Engineer: An arginine on a strand of our target, a DUF427 domain-containing protein, faces both chains of an antibody Fv. Numbering is sequential along each chain.

The target is: MKAVWKGATLAESEKTAVVENNHYFPPDSINKEYFRGSDKHTICPWKGKASYYHIIVGDQLNADAAWYYPAPKKAAAHIKNYLAFWHGVEVRE

The starting antibody is: VH: QVELVQSGAEVKKPGESLKISCKGSGYDFTKYFLGWVRQAPGKGLEWMGEILPELSETEYSPSFQGQVTISADKSISTAYLQWSSLKASDTAMYYCARLTLRRRNMDYWGQGTLVTVSS VL: DIALTQPASVSGSPGQSITISCTGTSSDVGDWGAISWYQQHPGKAPKLMIYEANKRPSGVSNRFSGSKSGNTASLTISGLQAEDEADYYCSSSEFLRRIVVFGGGTKLTVL

The predicted pose of the binder on its target:
Amino acid sequence: MKAVWKGATLAESEKTAVVENNHYFPPDSINKEYFRGSDKHTICPWKGKASYYHIIVGDQLNADAAWYYPAPKKAAAHIKNYLAFWHGVEVRE
Amino acid sequence: QVELVQSGAEVKKPGESLKISCKGSGYDFTKYFLGWVRQAPGKGLEWMGEILPELSETEYSPSFQGQVTISADKSISTAYLQWSSLKASDTAMYYCARLTLRRRNMDYWGQGTLVTVSS
Amino acid sequence: DIALTQPASVSGSPGQSITISCTGTSSDVGDWGAISWYQQHPGKAPKLMIYEANKRPSGVSNRFSGSKSGNTASLTISGLQAEDEADYYCSSSEFLRRIVVFGGGTKLTVL
């Protein structure tokens, strides 16, 4: 699986976890240079508190385009620190 | 061509408020961080903080957290640095600089605004 | 947190090469690919000379070069000229953190 935006491969792994139709990429499979911390957080009732990254490719910003759970609830422990993508990030094989 | 133009020099007394400005032109103001750098007389450069105007998202150096306010007005491509109550130790040259999104290189700098705070 | 250490001064003669070092305090000095170098002449705003450790902006002389090894970055000025006499600052930021740090600065004297 690959996560791609504006021609950049943001993450690549053969071992993504699929939760609620989102591919969650292992933290060691991301290209960290494209990511910047965001102030955004959301609460999922069963996964816990999500944190977000902005994605930056060259001079282009995709705000809050990735999320992860740094301290998930028990039912989501298997995706701890895994990244999922939205906002036009292409997830494909 | 990218240009950052800062407001003029200021002479103030302790306890007064101040808001200085930095106007960007020649680029998309919302696509870059705008940072503020202090240089006390005869001293080095100190990063104070920055704003991403698209999101109004700010970050401050721990040394300046709570001491100044950074803001921007996207409609006029202008960033601001503001004190509610100046101290004599705020006497310095203040630069604005554009930071690239990815690596935060300060690739263009304003001319500087000298702020003098004395009794 | 992050601290960047530079020598207070360096000197050289016209035509020589000199190197200014910038040493971080730990592996948390951020991505060394984000190291920048700035030149500041007296009374003037700083100017970006090197970005991403070893890249030059358009309009910067190829006499200026940058490198990195471990937690130390270096700015090298070859063919030293009188106009190179200035203060030089390194700067870095942590990859996922939003904080920028400057080194203390190095005064270059051309004798």

What surrounds that arginine?

Analyst: Target R36 forms a salt bridge with heavy-chain E50 and lies against heavy-chain F33 and light-chain R98. All these structures and binding effects come from computation, not measurement. Each step is compared with the incumbent, the best design so far.

Engineer: What does light-chain S93A do, given that the serine has no steady target contact?

Analyst: It is predicted to improve binding and is carried forward. The alanine has no steady contact either. Heavy-chain E57 now rests against target H54, but the contacts offer no clear explanation.

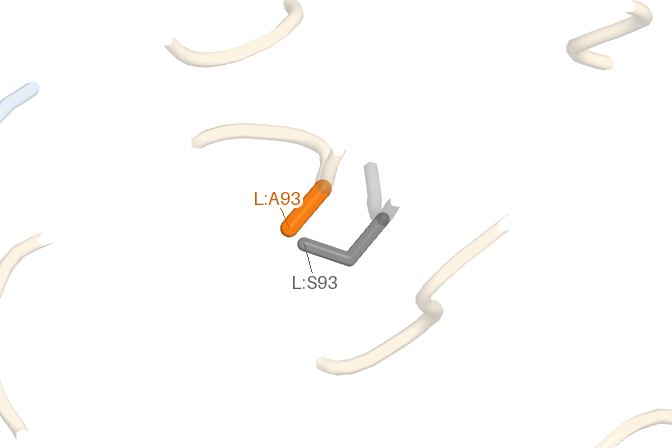
Light-chain S93A, with the old side chain gray and the new orange; target residues, blue in close-ups, are too distant to appear. Dashes in these pictures mark polar contacts in a single prediction; the description keeps to bonds found in a majority of the models.

Engineer: Heavy-chain F33 lies against target R36. What about F33Y?

Analyst: Predicted binding is about the same, so phenylalanine stays. The tyrosine only grazes target R36 and I56. R36 loses its salt bridge to heavy-chain E50 but gains backbone hydrogen bonds from heavy-chain L101 and R102, perhaps an even trade.

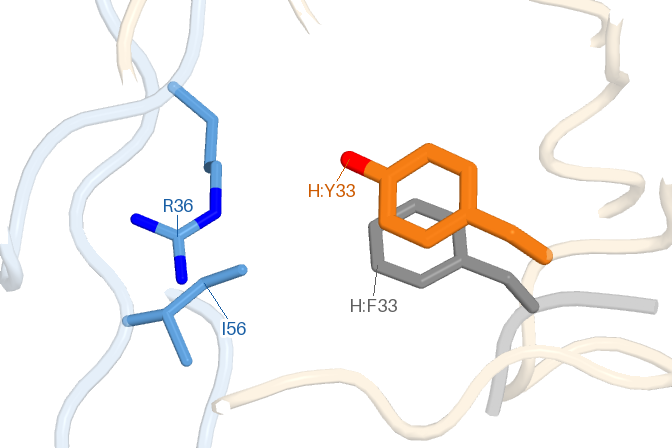
Heavy-chain F33Y beside target R36 and I56.

Engineer: And heavy-chain F33E, replacing that ring with an acid?

Analyst: Again the prediction hardly moves. The glutamate forms a salt bridge with target R36, which may only compensate for the lost ring contact.

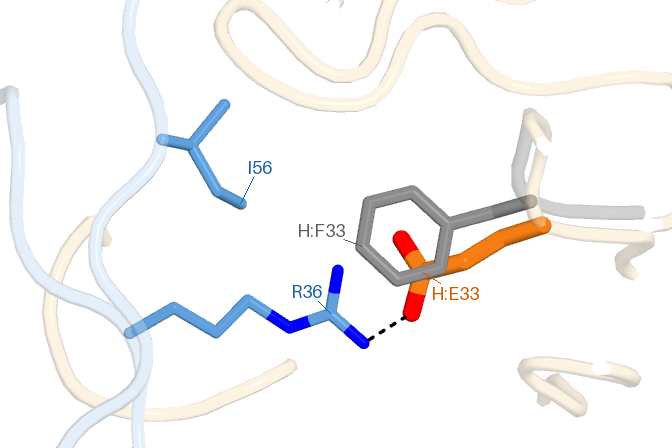
Heavy-chain F33E with target R36 and I56.

Engineer: Heavy-chain R103 just brushes target E33. How does R103Y fare?

Analyst: This mutation is predicted to improve binding and joins the incumbent. The tyrosine makes no steady target contact. Target R36 gains a backbone hydrogen bond from heavy-chain R102 and parts from heavy-chain F33 and E50 and light-chain R98. Less repulsion between arginines might help, but the cause is unclear.

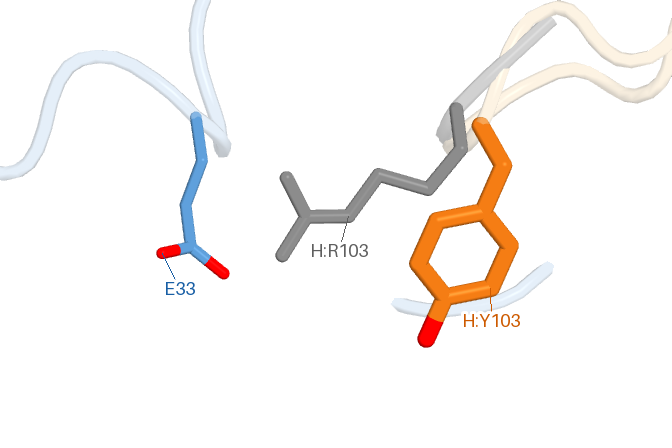
Heavy-chain R103Y near target E33.

Engineer: What if light-chain A93S restores serine where the alanine has no lasting contact?

Analyst: Predicted binding is essentially unchanged, and alanine stays. The serine still finds no partner, while light-chain F95 meets target R36 and heavy-chain L55 leaves target A63. Any advantage of alanine therefore seems uncertain or dependent on context.

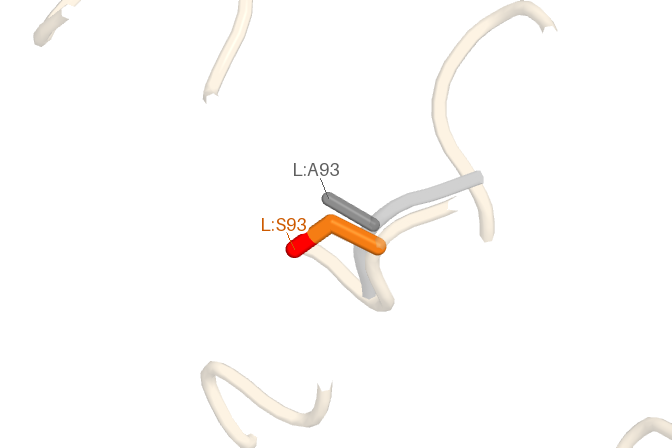
Light-chain A93S, with no target residue close enough to draw.

Engineer: Heavy-chain L55 touches target A63 in the incumbent. What follows from L55S?

Analyst: It is predicted to impair binding severely. No reliable bound structure emerges, so I can only infer that a small polar serine cannot replace leucine's nonpolar contact.

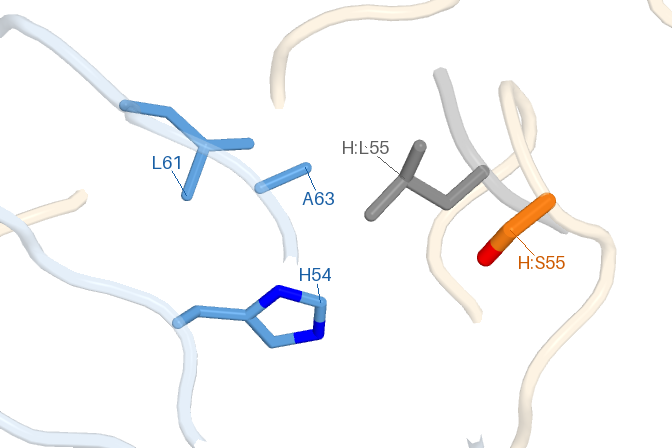
Heavy-chain L55S with target H54, L61 and A63.

Engineer: Heavy-chain R102 contacts target G58 and makes a backbone hydrogen bond to target R36. What about R102K?

Analyst: The predicted effect is neutral, and arginine remains. Lysine preserves both interactions, probably because it is also long and positive, and a backbone bond needs no particular side chain.

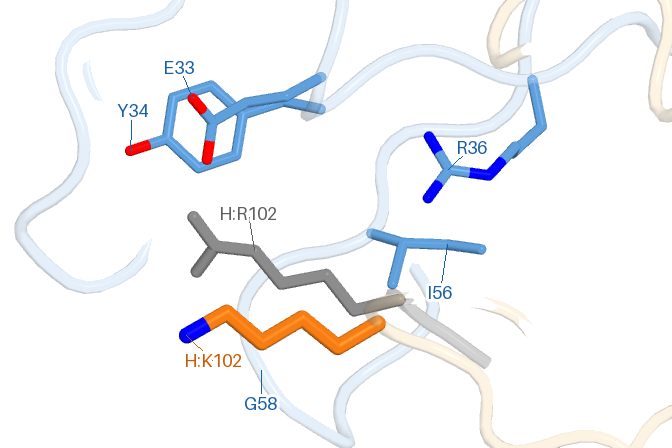
Heavy-chain R102K with target E33, R36 and G58.

Engineer: Heavy-chain E57 lies against target H54 and D39, hydrogen-bonding to H54 and the D39 backbone despite the neighboring negative charge. What does E57R do?

Analyst: Reversing the charge is predicted to impair binding greatly, leaving no dependable model of the complex. The glutamate's hydrogen bonds and fit likely outweigh the repulsion, and arginine's side chain cannot accept hydrogen bonds as a carboxylate does.

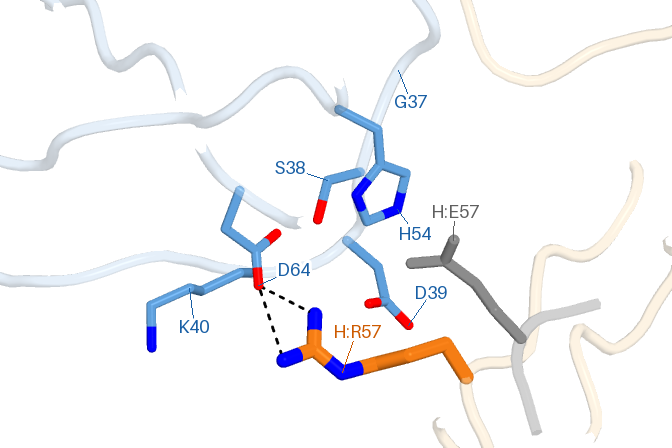
Heavy-chain E57R among target D39, K40, H54 and D64.

Engineer: Light-chain L96 contacts target K32, F35 and Y53, and bonds backbone to backbone with target G37. How about L96I?

Analyst: Isoleucine is predicted to improve binding and is kept. It retains all but the K32 contact. Target R36 returns to heavy-chain F33 and E50, near light-chain R98, and loses its bond from heavy-chain R102. Branching closer to the backbone may suit this strand, though the gain could be indirect.

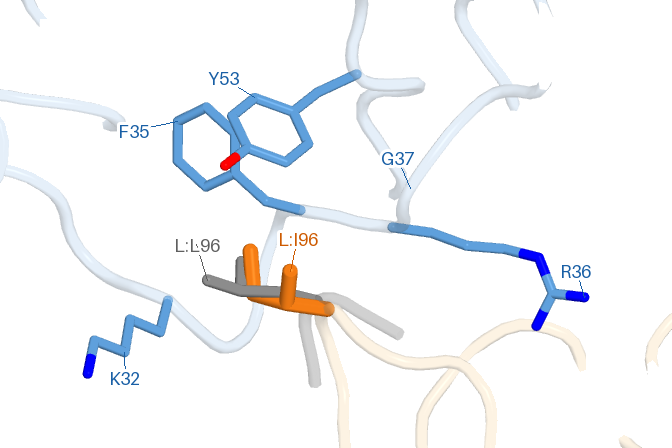
Light-chain L96I with target K32, F35, G37 and Y53.

Engineer: Heavy-chain L101 rests on target D59. What happens with L101Y?

Analyst: The change is predicted to impair binding sharply. The antibody cannot be placed reliably, so it is only a guess that the larger ring crowds this target loop.

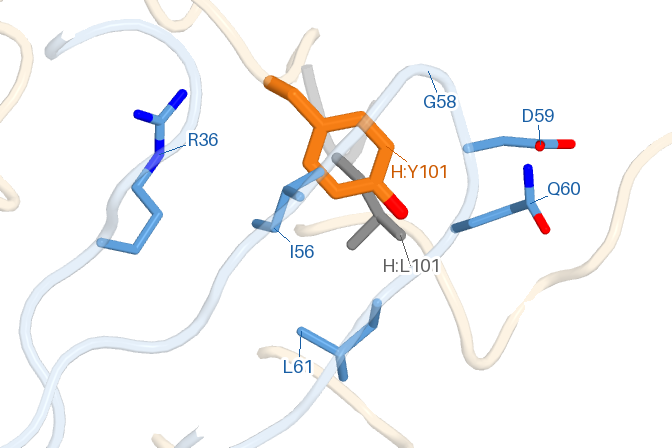
Heavy-chain L101Y with target I56, G58, D59 and L61.

Engineer: Heavy-chain R104 sits near target R36, positive beside positive. And R104K?

Analyst: Little changes in predicted binding, so the incumbent stands. Lysine has no steady target contact. R36 has fewer positive neighbors but loses heavy-chain F33 and E50, so gains and losses may cancel.

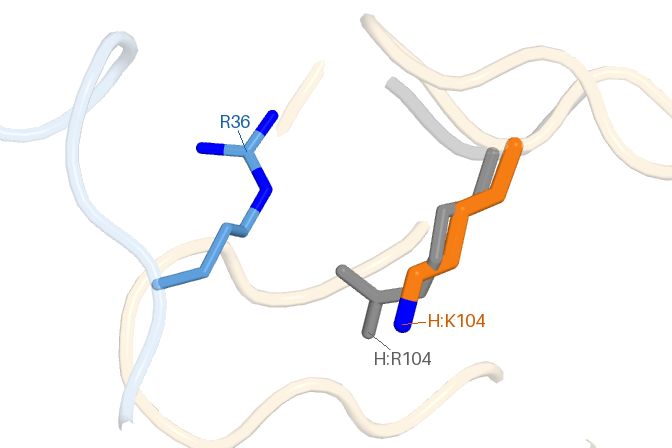
Heavy-chain R104K near target R36.

Engineer: Light-chain I96 lies against target F35 and Y53, with its backbone bonded to target G37. What does I96V give?

Analyst: Valine is predicted to impair binding. The same contacts persist, so they don't explain it. With one carbon fewer, valine may cover the aromatic rings less fully.

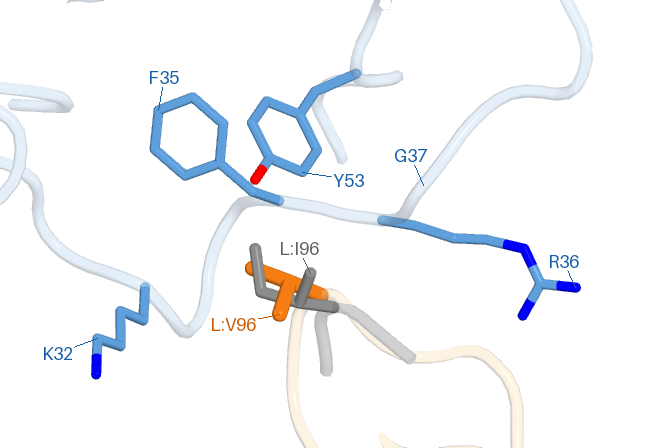
Light-chain I96V beside target F35, G37 and Y53.

Engineer: And light-chain I96T, against those same rings?

Analyst: This too is predicted to impair binding. Threonine keeps target G37 and Y53 but loses F35, suggesting that a shorter, more polar side chain suits this patch poorly.

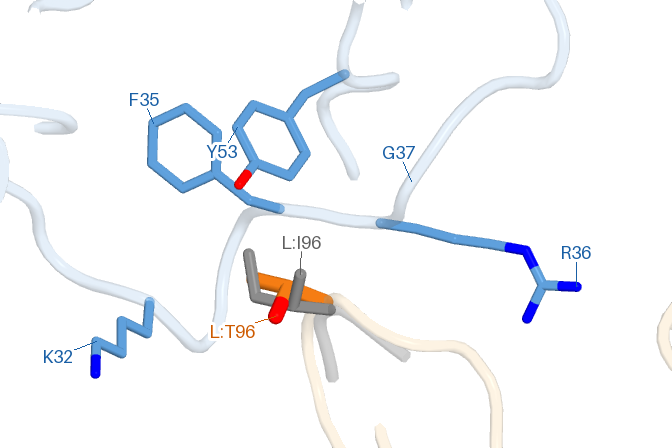
Light-chain I96T beside target F35, G37 and Y53.

Engineer: Heavy-chain L55 now touches target H54 and A63. What about L55W?

Analyst: Tryptophan is predicted to impair binding drastically, with no trustworthy bound arrangement. Together with the serine result, that suggests a space for a medium-sized nonpolar side chain.

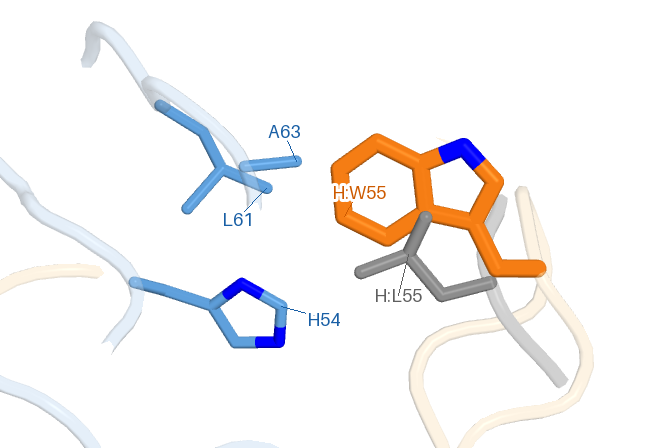
Heavy-chain L55W with target H54, L61 and A63.

Engineer: How does heavy-chain F33W do, where phenylalanine meets target R36?

Analyst: It is predicted to impair binding. Tryptophan reaches both target R36 and I56, but two salt bridges disappear: heavy-chain E50 to target R36, and heavy-chain R102 to target E33. The bulk may cost its neighbors more than it adds.

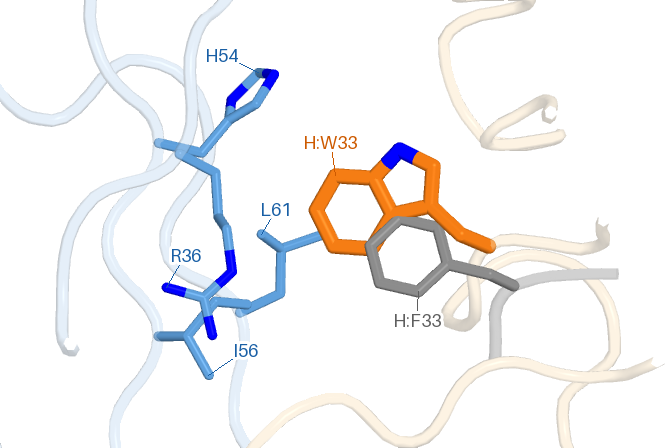
Heavy-chain F33W with target R36, H54, I56 and L61.

Engineer: Light-chain F95 leans on target K32 and E33, in a helix. What comes of F95N?

Analyst: This step is predicted to improve binding and gives a new incumbent. Asparagine lies against target R36, hydrogen-bonds to it, and pairs its backbone with that of target G37. Light-chain I96 adds contact with target K32 and a backbone bond to target F35. The loop probably gains by fastening along the strand.

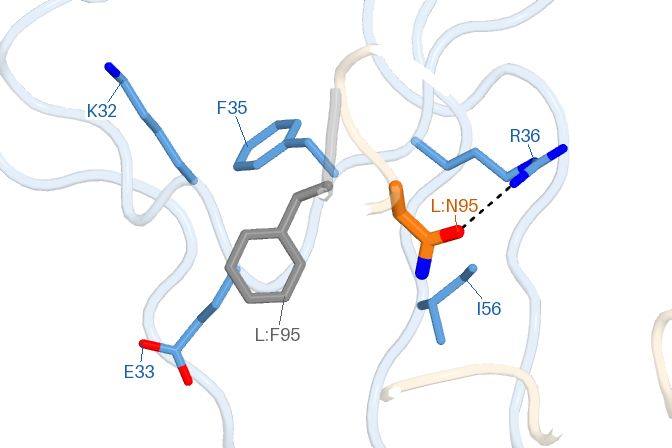
Light-chain F95N with target K32, E33, F35 and R36.

Engineer: Heavy-chain F33 still touches target R36. What does F33Y do in this incumbent?

Analyst: Here it is predicted to impair binding severely, although it is neutral in the earlier setting. Tyrosine contacts and hydrogen-bonds to target R36, while light-chain N95 loses its bond to R36 and light-chain I96 its bond to target F35. The hydroxyl may compete with the asparagine, which the earlier design lacks.

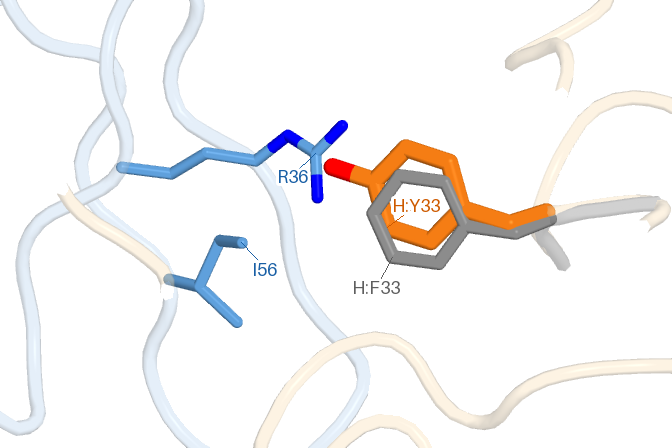
Heavy-chain F33Y with target R36 and I56.

Engineer: Heavy-chain L55 now contacts target H54, L61 and A63. What about L55I?

Analyst: Predicted binding holds level, and leucine stays. Isoleucine keeps target H54 and L61, consistent with a preference for moderate nonpolar bulk.

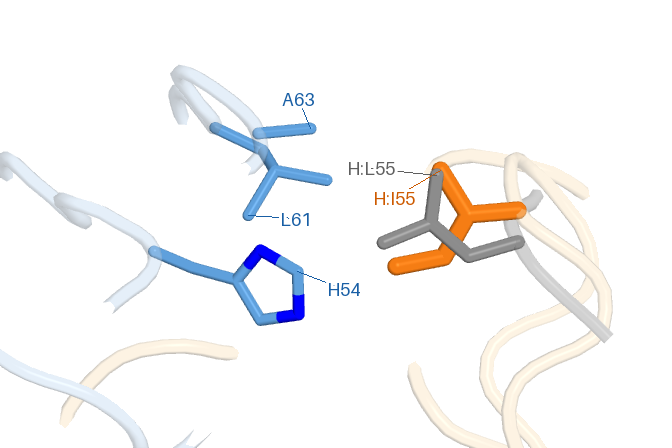
Heavy-chain L55I with target H54, L61 and A63.

Engineer: Which design is best overall?

Analyst: The one with heavy-chain R103Y and light-chain S93A+F95N+L96I. Its interface is confidently modelled, and the combination is predicted to improve binding greatly over the start.

Its sequence is: VH: QVELVQSGAEVKKPGESLKISCKGSGYDFTKYFLGWVRQAPGKGLEWMGEILPELSETEYSPSFQGQVTISADKSISTAYLQWSSLKASDTAMYYCARLTLRYRNMDYWGQGTLVTVSS VL: DIALTQPASVSGSPGQSITISCTGTSSDVGDWGAISWYQQHPGKAPKLMIYEANKRPSGVSNRFSGSKSGNTASLTISGLQAEDEADYYCSSAENIRRIVVFGGGTKLTVL

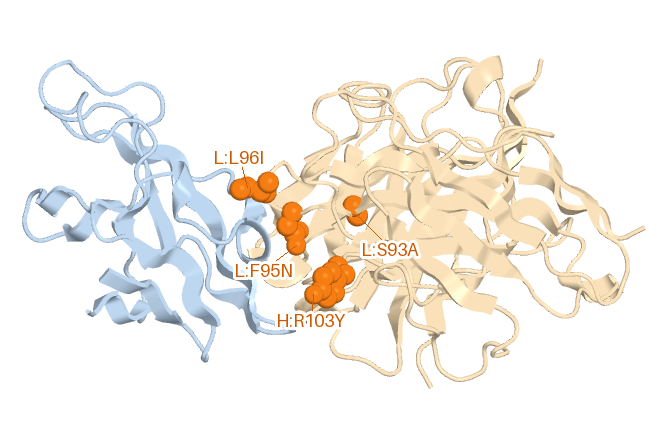
The whole final complex, with the target pale blue, the antibody pale orange and side chains that differ from the start as orange spheres.

Engineer: What does this target want from a binder?

Analyst: The predictions favor a close fit along the target strand from F35 to G37. That means asparagine at light-chain 95 for hydrogen bonding, and isoleucine at light-chain 96 for nonpolar contact, ahead of leucine, valine or threonine. Heavy-chain F33 and E50 give target R36 a ring and a countercharge, while light-chain R98 pairs with target D39.

On the heavy chain, they also favor leucine or isoleucine at 55, the hydrogen-bonding glutamate at 57 and leucine at 101. Tyrosine at 103 helps for unclear reasons, and lysine is tolerated at 102 and 104. They argue against serine or tryptophan at 55, arginine at 57, tyrosine at 101 and tryptophan at 33, and against tyrosine at 33 once light-chain N95 engages target R36.